# Mutating a nanobody against a PPOX class probable F420-dependent enzyme

The target is a PPOX class probable F420-dependent enzyme.

Target sequence: MTRQQAIDFLLTGTRTGKLATASPSGAPHVAPVWFTVDGDDIVFTTGGGSLKGRHLTANPRAMLTVDSEEFPFAFVSVRGEVVVEESPDDLLAWNIRLAERYVPAGQAEDYGRRNSGPGILLCRLRIDRLVGSADIAI

Starting nanobody, numbered sequentially along the chain: EVQLVESGGGLVQPGRSLTLSCAASGSGSDQFQSGWYRQAPGKQRELVAAIQWLETNNADSVKGRFTISRDNAKNSIYLQMNSLRPEDTALYYCARSIDEAPYETYWGQGTQVTVSS

Co-folded model of the target and the binder:
């Protein structure tokens, strides 16, 4: 895949990003996140008190992967470091934009507000490396 | 829907201990982000302790004094509070959420802890 093809794949449909984080000592965690792309950043939100949020505050290294479950399979992996902002002024706007991708039409503002509160982090995974592979099983 | 019920609050002298309990409806899971929050009069609600999987996180103000734990069989979380101080006086809330969007947080009604001579 080209870079643009990989970004288009990331933005296709409602597939969640599987975000890998680790403690400073390397204890792994993986969880699905709602995400979008903004320039060279993967943008997502999470609770600051969550395991994912605590990992990223102490260790900014992360990977995110998205795959297709349909033959002949495809996937994109992203590596980088995460920049974290706690409760920025534009948090609600970002959470609504994220919800527009994943929830039924007309529900995005409700879910955006439900996902916005004290201690919620706005996260930008700054893309250091992006690799996509299509037609894996052919 | 999850219902959360706190218990174990009360009036205690400085230096004493209390255990708070929070029972939830439904089944427990390591995937749940569970925690204790507190709110003193005129203050904002603050995180006291959280647990998810086997990892715990305590606020700096309570490190070494408070311990969070979870019993999935009873669908309950606990806060062991040792060496209590007057500044620990607050309404204590239990909370639960799944660590993925949507970030729905369920709150209990709160249990009062008062530390005074």

Every structure here, like every gain, loss or tie, is computed rather than measured.

## Thr56 to Tyr, Glu100 to Met, Glu104 to Tyr

Mutating the binder's Thr56 to Tyr, Glu100 to Met and Glu104 to Tyr gives a far poorer predicted binder than the start. Originally, Thr56 grazes target Arg54, Glu100 rests on target Pro32, and Glu104 forms a salt bridge with target Arg114. Tyrosine cannot keep that charge pair, which may matter, but the design has no reliable pose to check.

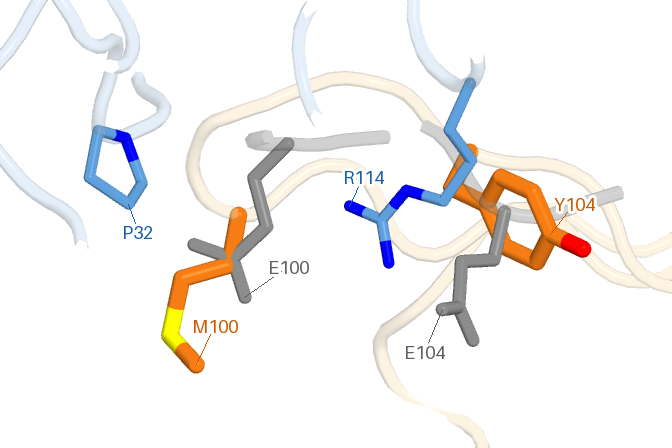
Glu100 to Met and Glu104 to Tyr, old side chains gray and new ones orange, with target Pro32 and Arg114 in blue. In every panel, a dashed line is a polar contact in that particular model; a bond that most other predictions lack is treated as absent in the text.

## Glu55 to Asp, Asp99 to Asn

With Glu55 to Asp and Asp99 to Asn, the design is far inferior by the score. In the current lead, Glu55 hydrogen-bonds to target His55, and Asp99 pairs with the positive charge of target Lys52. The new contacts are uncertain, but shortening one acid and neutralizing the other could disturb both interactions.

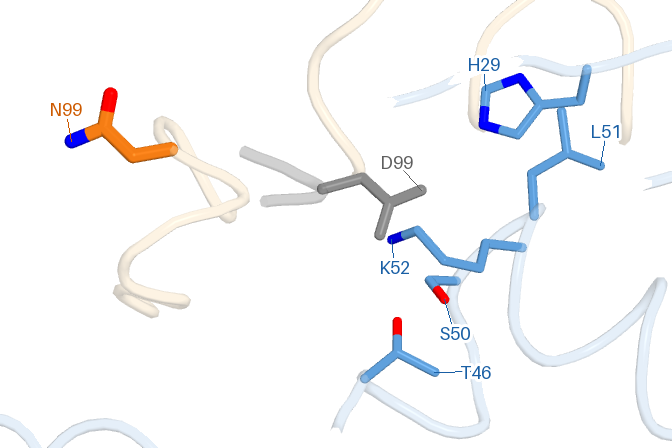
Asp99 to Asn, overlaid on the earlier pose, with target Ser50 and Lys52.

## Pro102 to Leu, Glu104 to Asp

Pro102 to Leu plus Glu104 to Asp makes a much poorer predicted binder. Pro102 lies against the target's aromatic Trp34 and Tyr111. Leucine may fit there less well, and aspartate may fall short of target Arg114, though no dependable structure supports either idea.

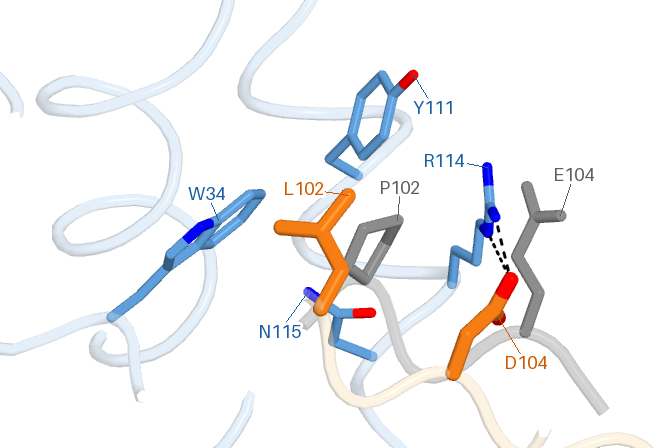
Pro102 to Leu and Glu104 to Asp, with target Trp34, Tyr111 and Arg114.

## Gln33 to Thr, Thr56 to Glu, Tyr103 to Asn

Changing Gln33 to Thr, Thr56 to Glu and Tyr103 to Asn leaves the design far inferior by the score. Gln33 touches target Ser50, while Tyr103 hydrogen-bonds to target Thr45 and leans on target Thr46 and Asn115. The mutant cannot be placed confidently, so the cause stays open.

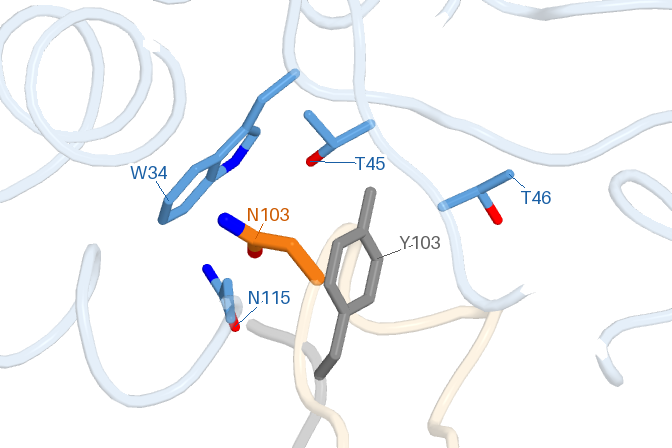
Tyr103 to Asn, with target Thr45, Thr46 and Asn115.

## Asp99 to Glu, Glu100 to Asp, Tyr103 to Gly

The design carrying Asp99 to Glu, Glu100 to Asp and Tyr103 to Gly is a far poorer predicted binder. Its pose is unresolved. Both acids keep their charge but change their reach, and glycine offers target Thr45 no side chain while possibly loosening the binder's CDR3 loop.

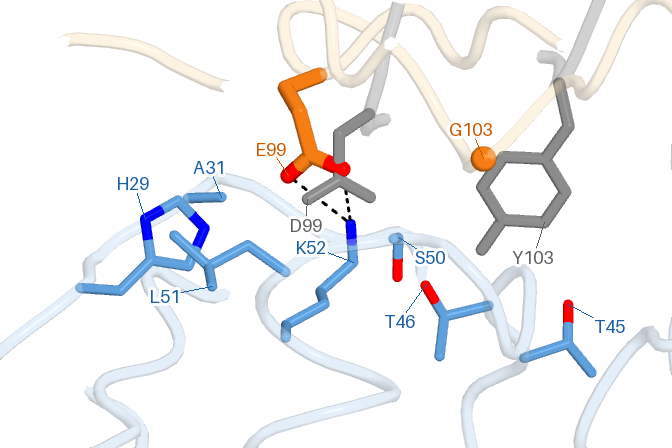
Asp99 to Glu and Tyr103 to Gly, with target Thr45, Ser50 and Lys52.

## Gln33 to Tyr, Glu55 to Ala

Gln33 to Tyr with Glu55 to Ala is far inferior by the score. Alanine cannot reproduce the hydrogen bond to target His55, and tyrosine may be too bulky beside target Ser50. Without a trustworthy pose, both remain inferences.

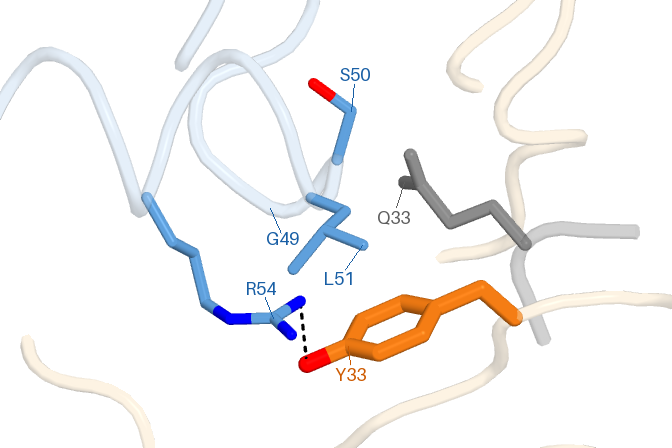
Gln33 to Tyr, with target Gly49, Ser50 and Leu51.

## Asp99 to Gly, Pro102 to Leu

Combining Asp99 to Gly with Pro102 to Leu yields a much poorer predicted binder. The charge facing target Lys52 disappears, as does the ring against target Trp34. Either loss could contribute, and no clear binding arrangement emerges.

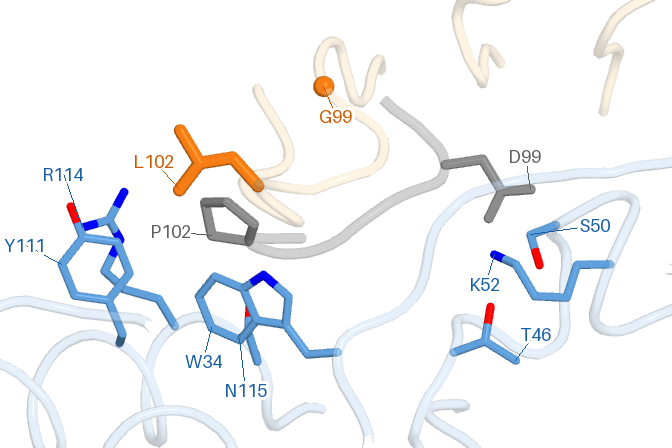
Asp99 to Gly and Pro102 to Leu, overlaid on the earlier pose, with target Trp34, Lys52 and Tyr111.

## Tyr103 to Asp, Glu104 to Ala

By the score, Tyr103 to Asp with Glu104 to Ala is inferior to the current lead. It gives up both the tyrosine beside target Thr45 and the acid paired with target Arg114. The new contacts are uncertain, and the two effects cannot be separated.

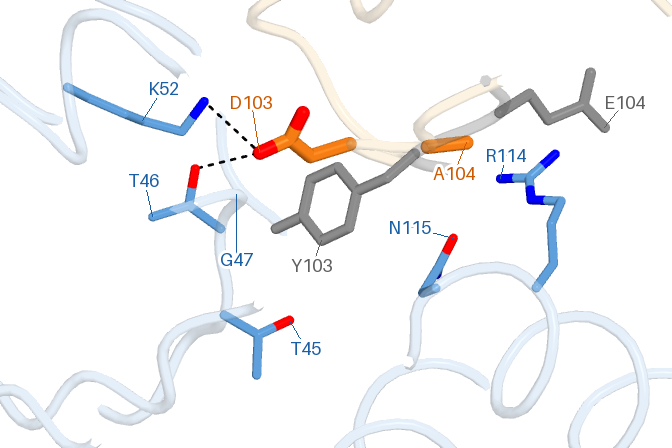
Tyr103 to Asp and Glu104 to Ala, with target Thr45, Lys52 and Arg114.

## Ala101 to Trp, Pro102 to Trp

Ala101 to Trp and Pro102 to Trp produce a far poorer predicted binder. Both original residues are compact and sit against target Trp34. Adjacent tryptophans plausibly overfill that space, although their placement is unreliable.

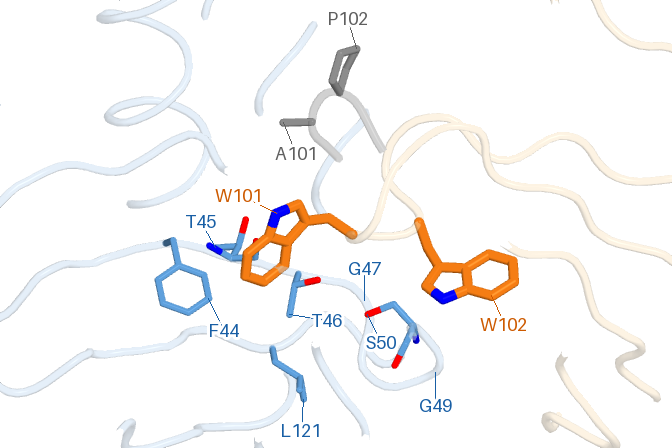
Ala101 to Trp and Pro102 to Trp, overlaid on the earlier pose, with target Phe44, Thr45 and Thr46.

## Gln52 to Tyr, Glu104 to Tyr

The pairing of Gln52 to Tyr and Glu104 to Tyr is inferior by the score, so the start remains the current lead. Gln52, in CDR2, touches target Leu51 and hydrogen-bonds to its backbone. No firm pose shows whether tyrosine can do likewise, and the charge facing target Arg114 is again removed.

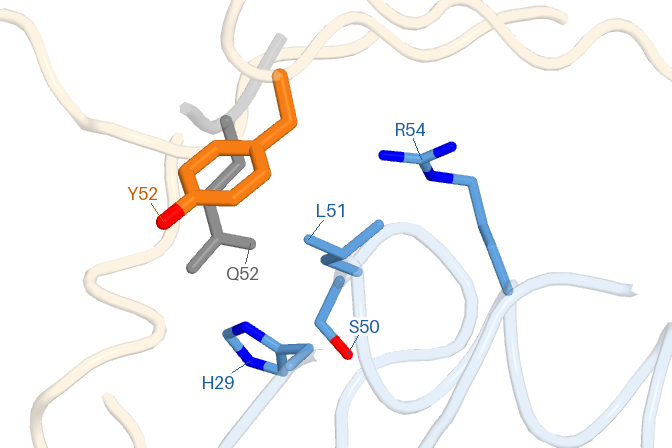
Gln52 to Tyr, with target Ser50, Leu51 and Arg54.

## Gln33 to Ser, Ala101 to Pro

Gln33 to Ser with Ala101 to Pro gives a better predicted binder, which becomes the current lead. Ser33, in CDR1, keeps the contact with target Ser50 and adds a hydrogen bond to the backbone of target Gly49. Where Ala101 meets only Trp34 on the target, Pro101 also covers Pro32 and Val33.

Nearby, binder Tyr103 gains a hydrogen bond to the backbone of target Pro32, while Asp99 loses its hydrogen bonds to target Ser50 and Lys52. Proline may help by adding nonpolar surface and stiffening the loop, but neither mutation is tested alone.

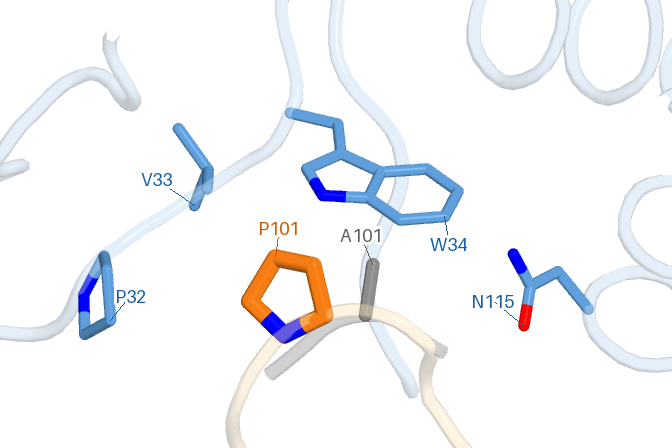
Ala101 to Pro, with target Pro32, Val33 and Trp34.

## Ala50 to Tyr, Tyr103 to Met

Adding Ala50 to Tyr and Tyr103 to Met makes the design far inferior by the score. Tyr50 touches target Arg54, as alanine does. Met103 lies against target Thr45 and Thr46 but lacks the hydrogen bond to target Pro32. Binder Ser33 and Asn57 also lose packing, which suggests a wider disturbance.

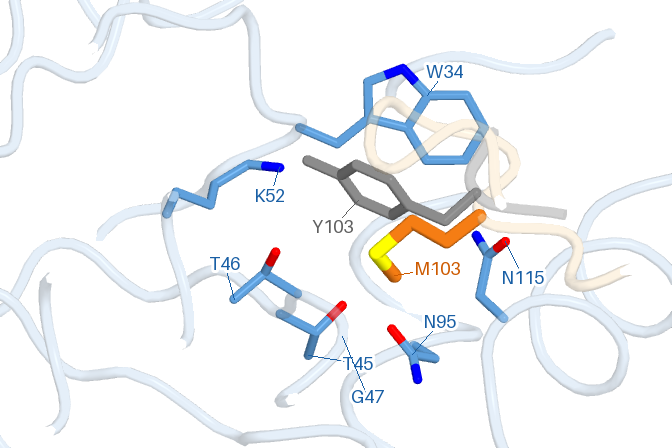
Tyr103 to Met, with target Thr45, Thr46 and Asn115.

## Tyr103 to Asp, Thr105 to Ile

Tyr103 to Asp with Thr105 to Ile is superior by the score, and both mutations carry forward. Asp103 trades hydrogen bonds with target Pro32 and Asn115 for one with target Thr46 and a salt bridge to target Lys52. Ile105 reaches the target's nonpolar Ile120, where threonine has no steady contact. Binder Ser33 loses its bond to target Gly49.

Asp103 appeared earlier in a poorer design, alongside Ala104 and on a different background. A mutation's value therefore cannot be read from one combination.

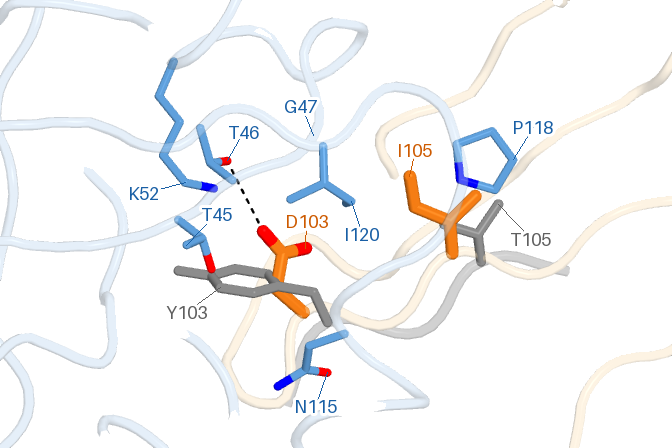
Tyr103 to Asp and Thr105 to Ile, with target Thr46, Lys52 and Ile120.

## Pro101 to Ala, Pro102 to Asn, Ile105 to Leu

Together, Pro101 to Ala, Pro102 to Asn and Ile105 to Leu leave the score about level, and the current lead stays. Ala101 loses target Trp34 but bonds backbone to backbone with target Pro32. Asn102 exchanges contact with target Tyr111 for a hydrogen bond to target Asn115, and Leu105 still meets target Ile120. Binder Glu100 gains hydrogen bonds as Asp99 loses its salt bridge, so the changes may cancel.

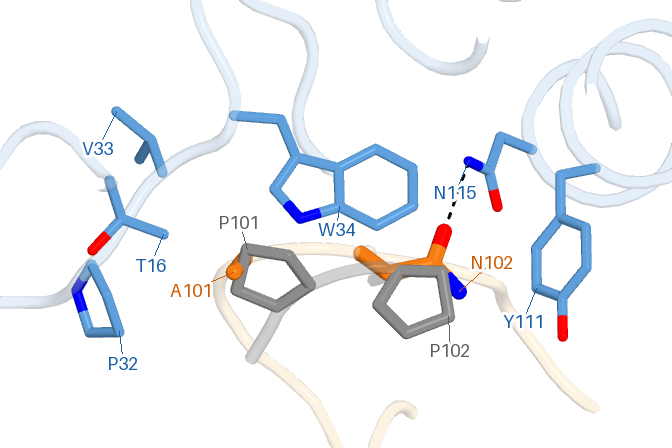
Pro101 to Ala and Pro102 to Asn, with target Pro32, Trp34 and Asn115.

## Asp99 to Glu, Glu100 to Gly, Glu104 to Gly

Mutating Asp99 to Glu, Glu100 to Gly and Glu104 to Gly results in a poorer predicted binder. Glu99 keeps the salt bridge to target Lys52 and reaches target His29 and Ala31. The glycines, however, scarcely meet the target, and the bridge to its Arg114 is gone. Those losses, or added flexibility, probably outweigh the new contacts.

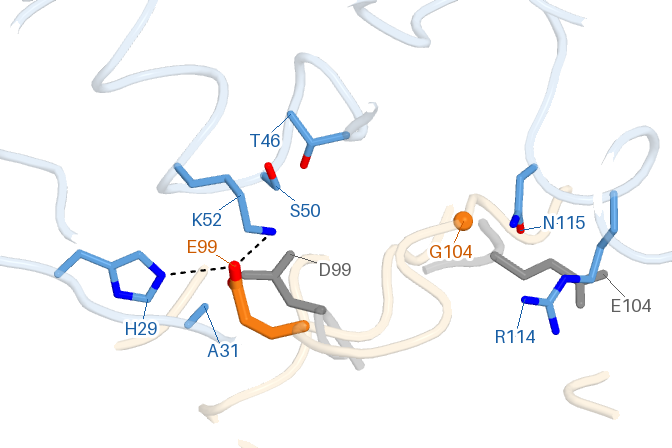
Asp99 to Glu and Glu104 to Gly, with target His29, Lys52 and Arg114.

## Ser97 to Glu, Ile98 to Pro

Ser97 to Glu plus Ile98 to Pro roughly ties with the current lead by the score and is not kept. Unlike serine, Glu97 engages the target, hydrogen-bonding to its Gly47 backbone. Position 98 makes no lasting contact either way. Further hydrogen bonds appear elsewhere, so the contacts do not explain the tie.

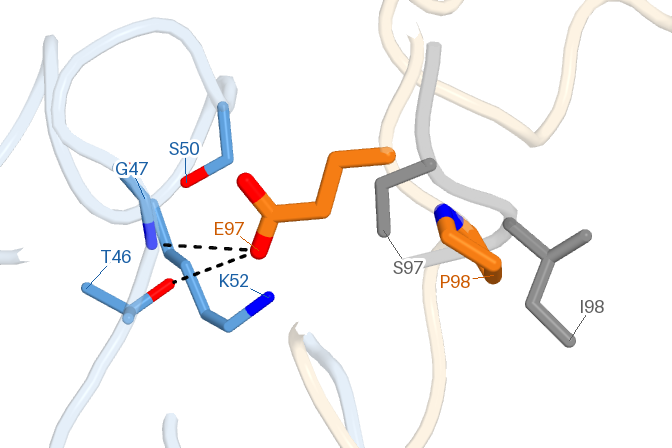
Ser97 to Glu and Ile98 to Pro, with target Gly47 and Ser50.

## Asn57 to Tyr, Ser97 to Glu, Asp99 to Glu

With Asn57 to Tyr, Ser97 to Glu and Asp99 to Glu, the design is a better predicted binder and becomes the current lead. Tyr57 rests on target Arg54, like the asparagine it replaces. Glu97 makes new hydrogen bonds to the backbone of target Gly49 and Ser50. Glu99 retains the salt bridge to target Lys52 and adds hydrogen bonds to that residue's backbone and to target His29.

Binder Ser33 and framework Tyr37 also bond to target Gly49, though some contacts with target Ser50 and Arg54 lapse. The glutamates' longer reach plausibly helps, but credit belongs to the combination.

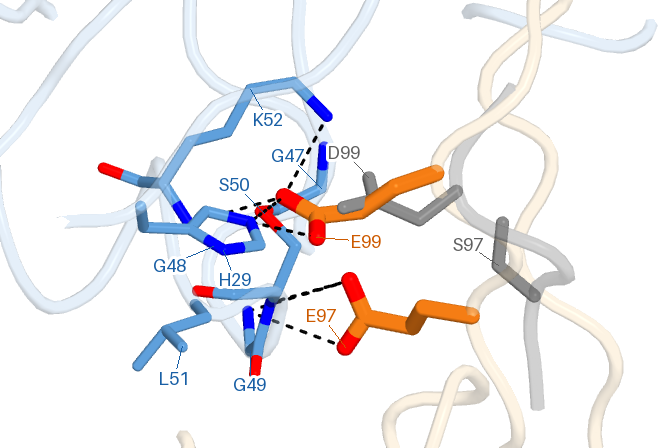
Ser97 to Glu and Asp99 to Glu, with target His29, Gly49, Ser50 and Lys52.

## Glu55 to Asp, Glu100 to Gly

Glu55 to Asp with Glu100 to Gly is inferior by the score. Asp55 stays against target Leu51 but swaps the hydrogen bond to target His55 for a salt bridge to target Arg54. Position 100 only brushes target Pro32 before and after, while binder Pro102 loses target Tyr111. The swap may be unfavorable, or glycine may loosen CDR3.

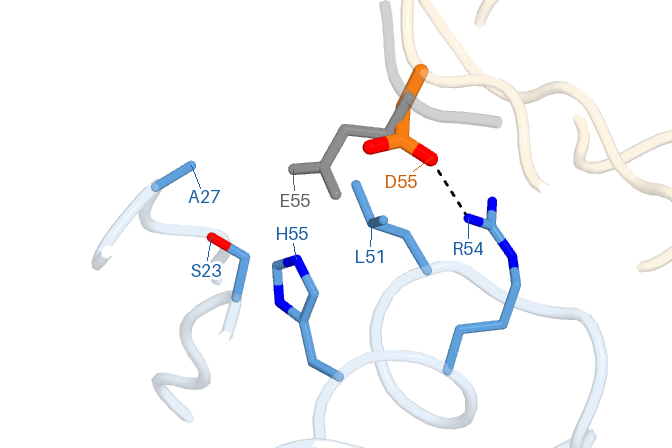
Glu55 to Asp, with target Leu51, Arg54 and His55.

## What this target wants from a binder

The best design carries Gln33 to Ser, Asn57 to Tyr, Ser97 to Glu, Asp99 to Glu, Ala101 to Pro, Tyr103 to Asp and Thr105 to Ile. It is a far better predicted binder than the start, with a confidently modelled interface.

Final sequence: EVQLVESGGGLVQPGRSLTLSCAASGSGSDQFSSGWYRQAPGKQRELVAAIQWLETYNADSVKGRFTISRDNAKNSIYLQMNSLRPEDTALYYCAREIEEPPDEIYWGQGTQVTVSS

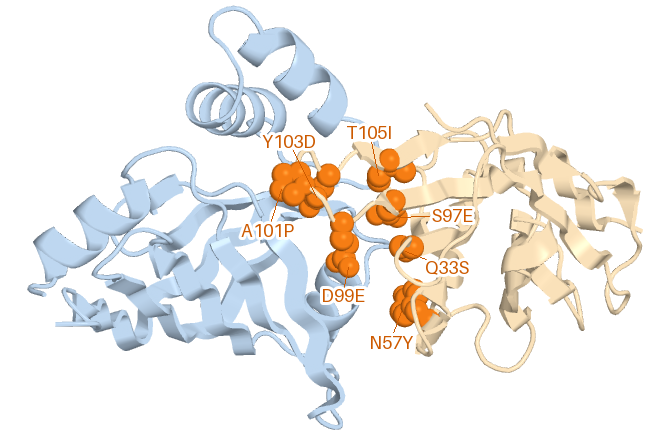
The final complex, target pale blue and binder pale orange, with side chains that differ from the start as orange spheres.

The predictions favor an acidic CDR3, with Glu99 and Asp103 paired to target Lys52, Glu104 to target Arg114, and Glu97 reaching the backbone of target Gly49 and Ser50. They also favor compact residues such as proline at 101 and 102 against target Trp34, and an aliphatic side chain at 105 against target Ile120. Outside CDR3, the preferred design has a small polar Ser33 by target Gly49, hydrogen-bonding Gln52 and Glu55 by target Leu51 and His55, and Tyr57 on target Arg54.

The predictions argue against bulky residues at 101 and 102, removing the charge at 99, and replacing Glu55, Glu100 or Glu104. Every design with such a change fares worse, but each carries several mutations, so these are patterns rather than isolated effects.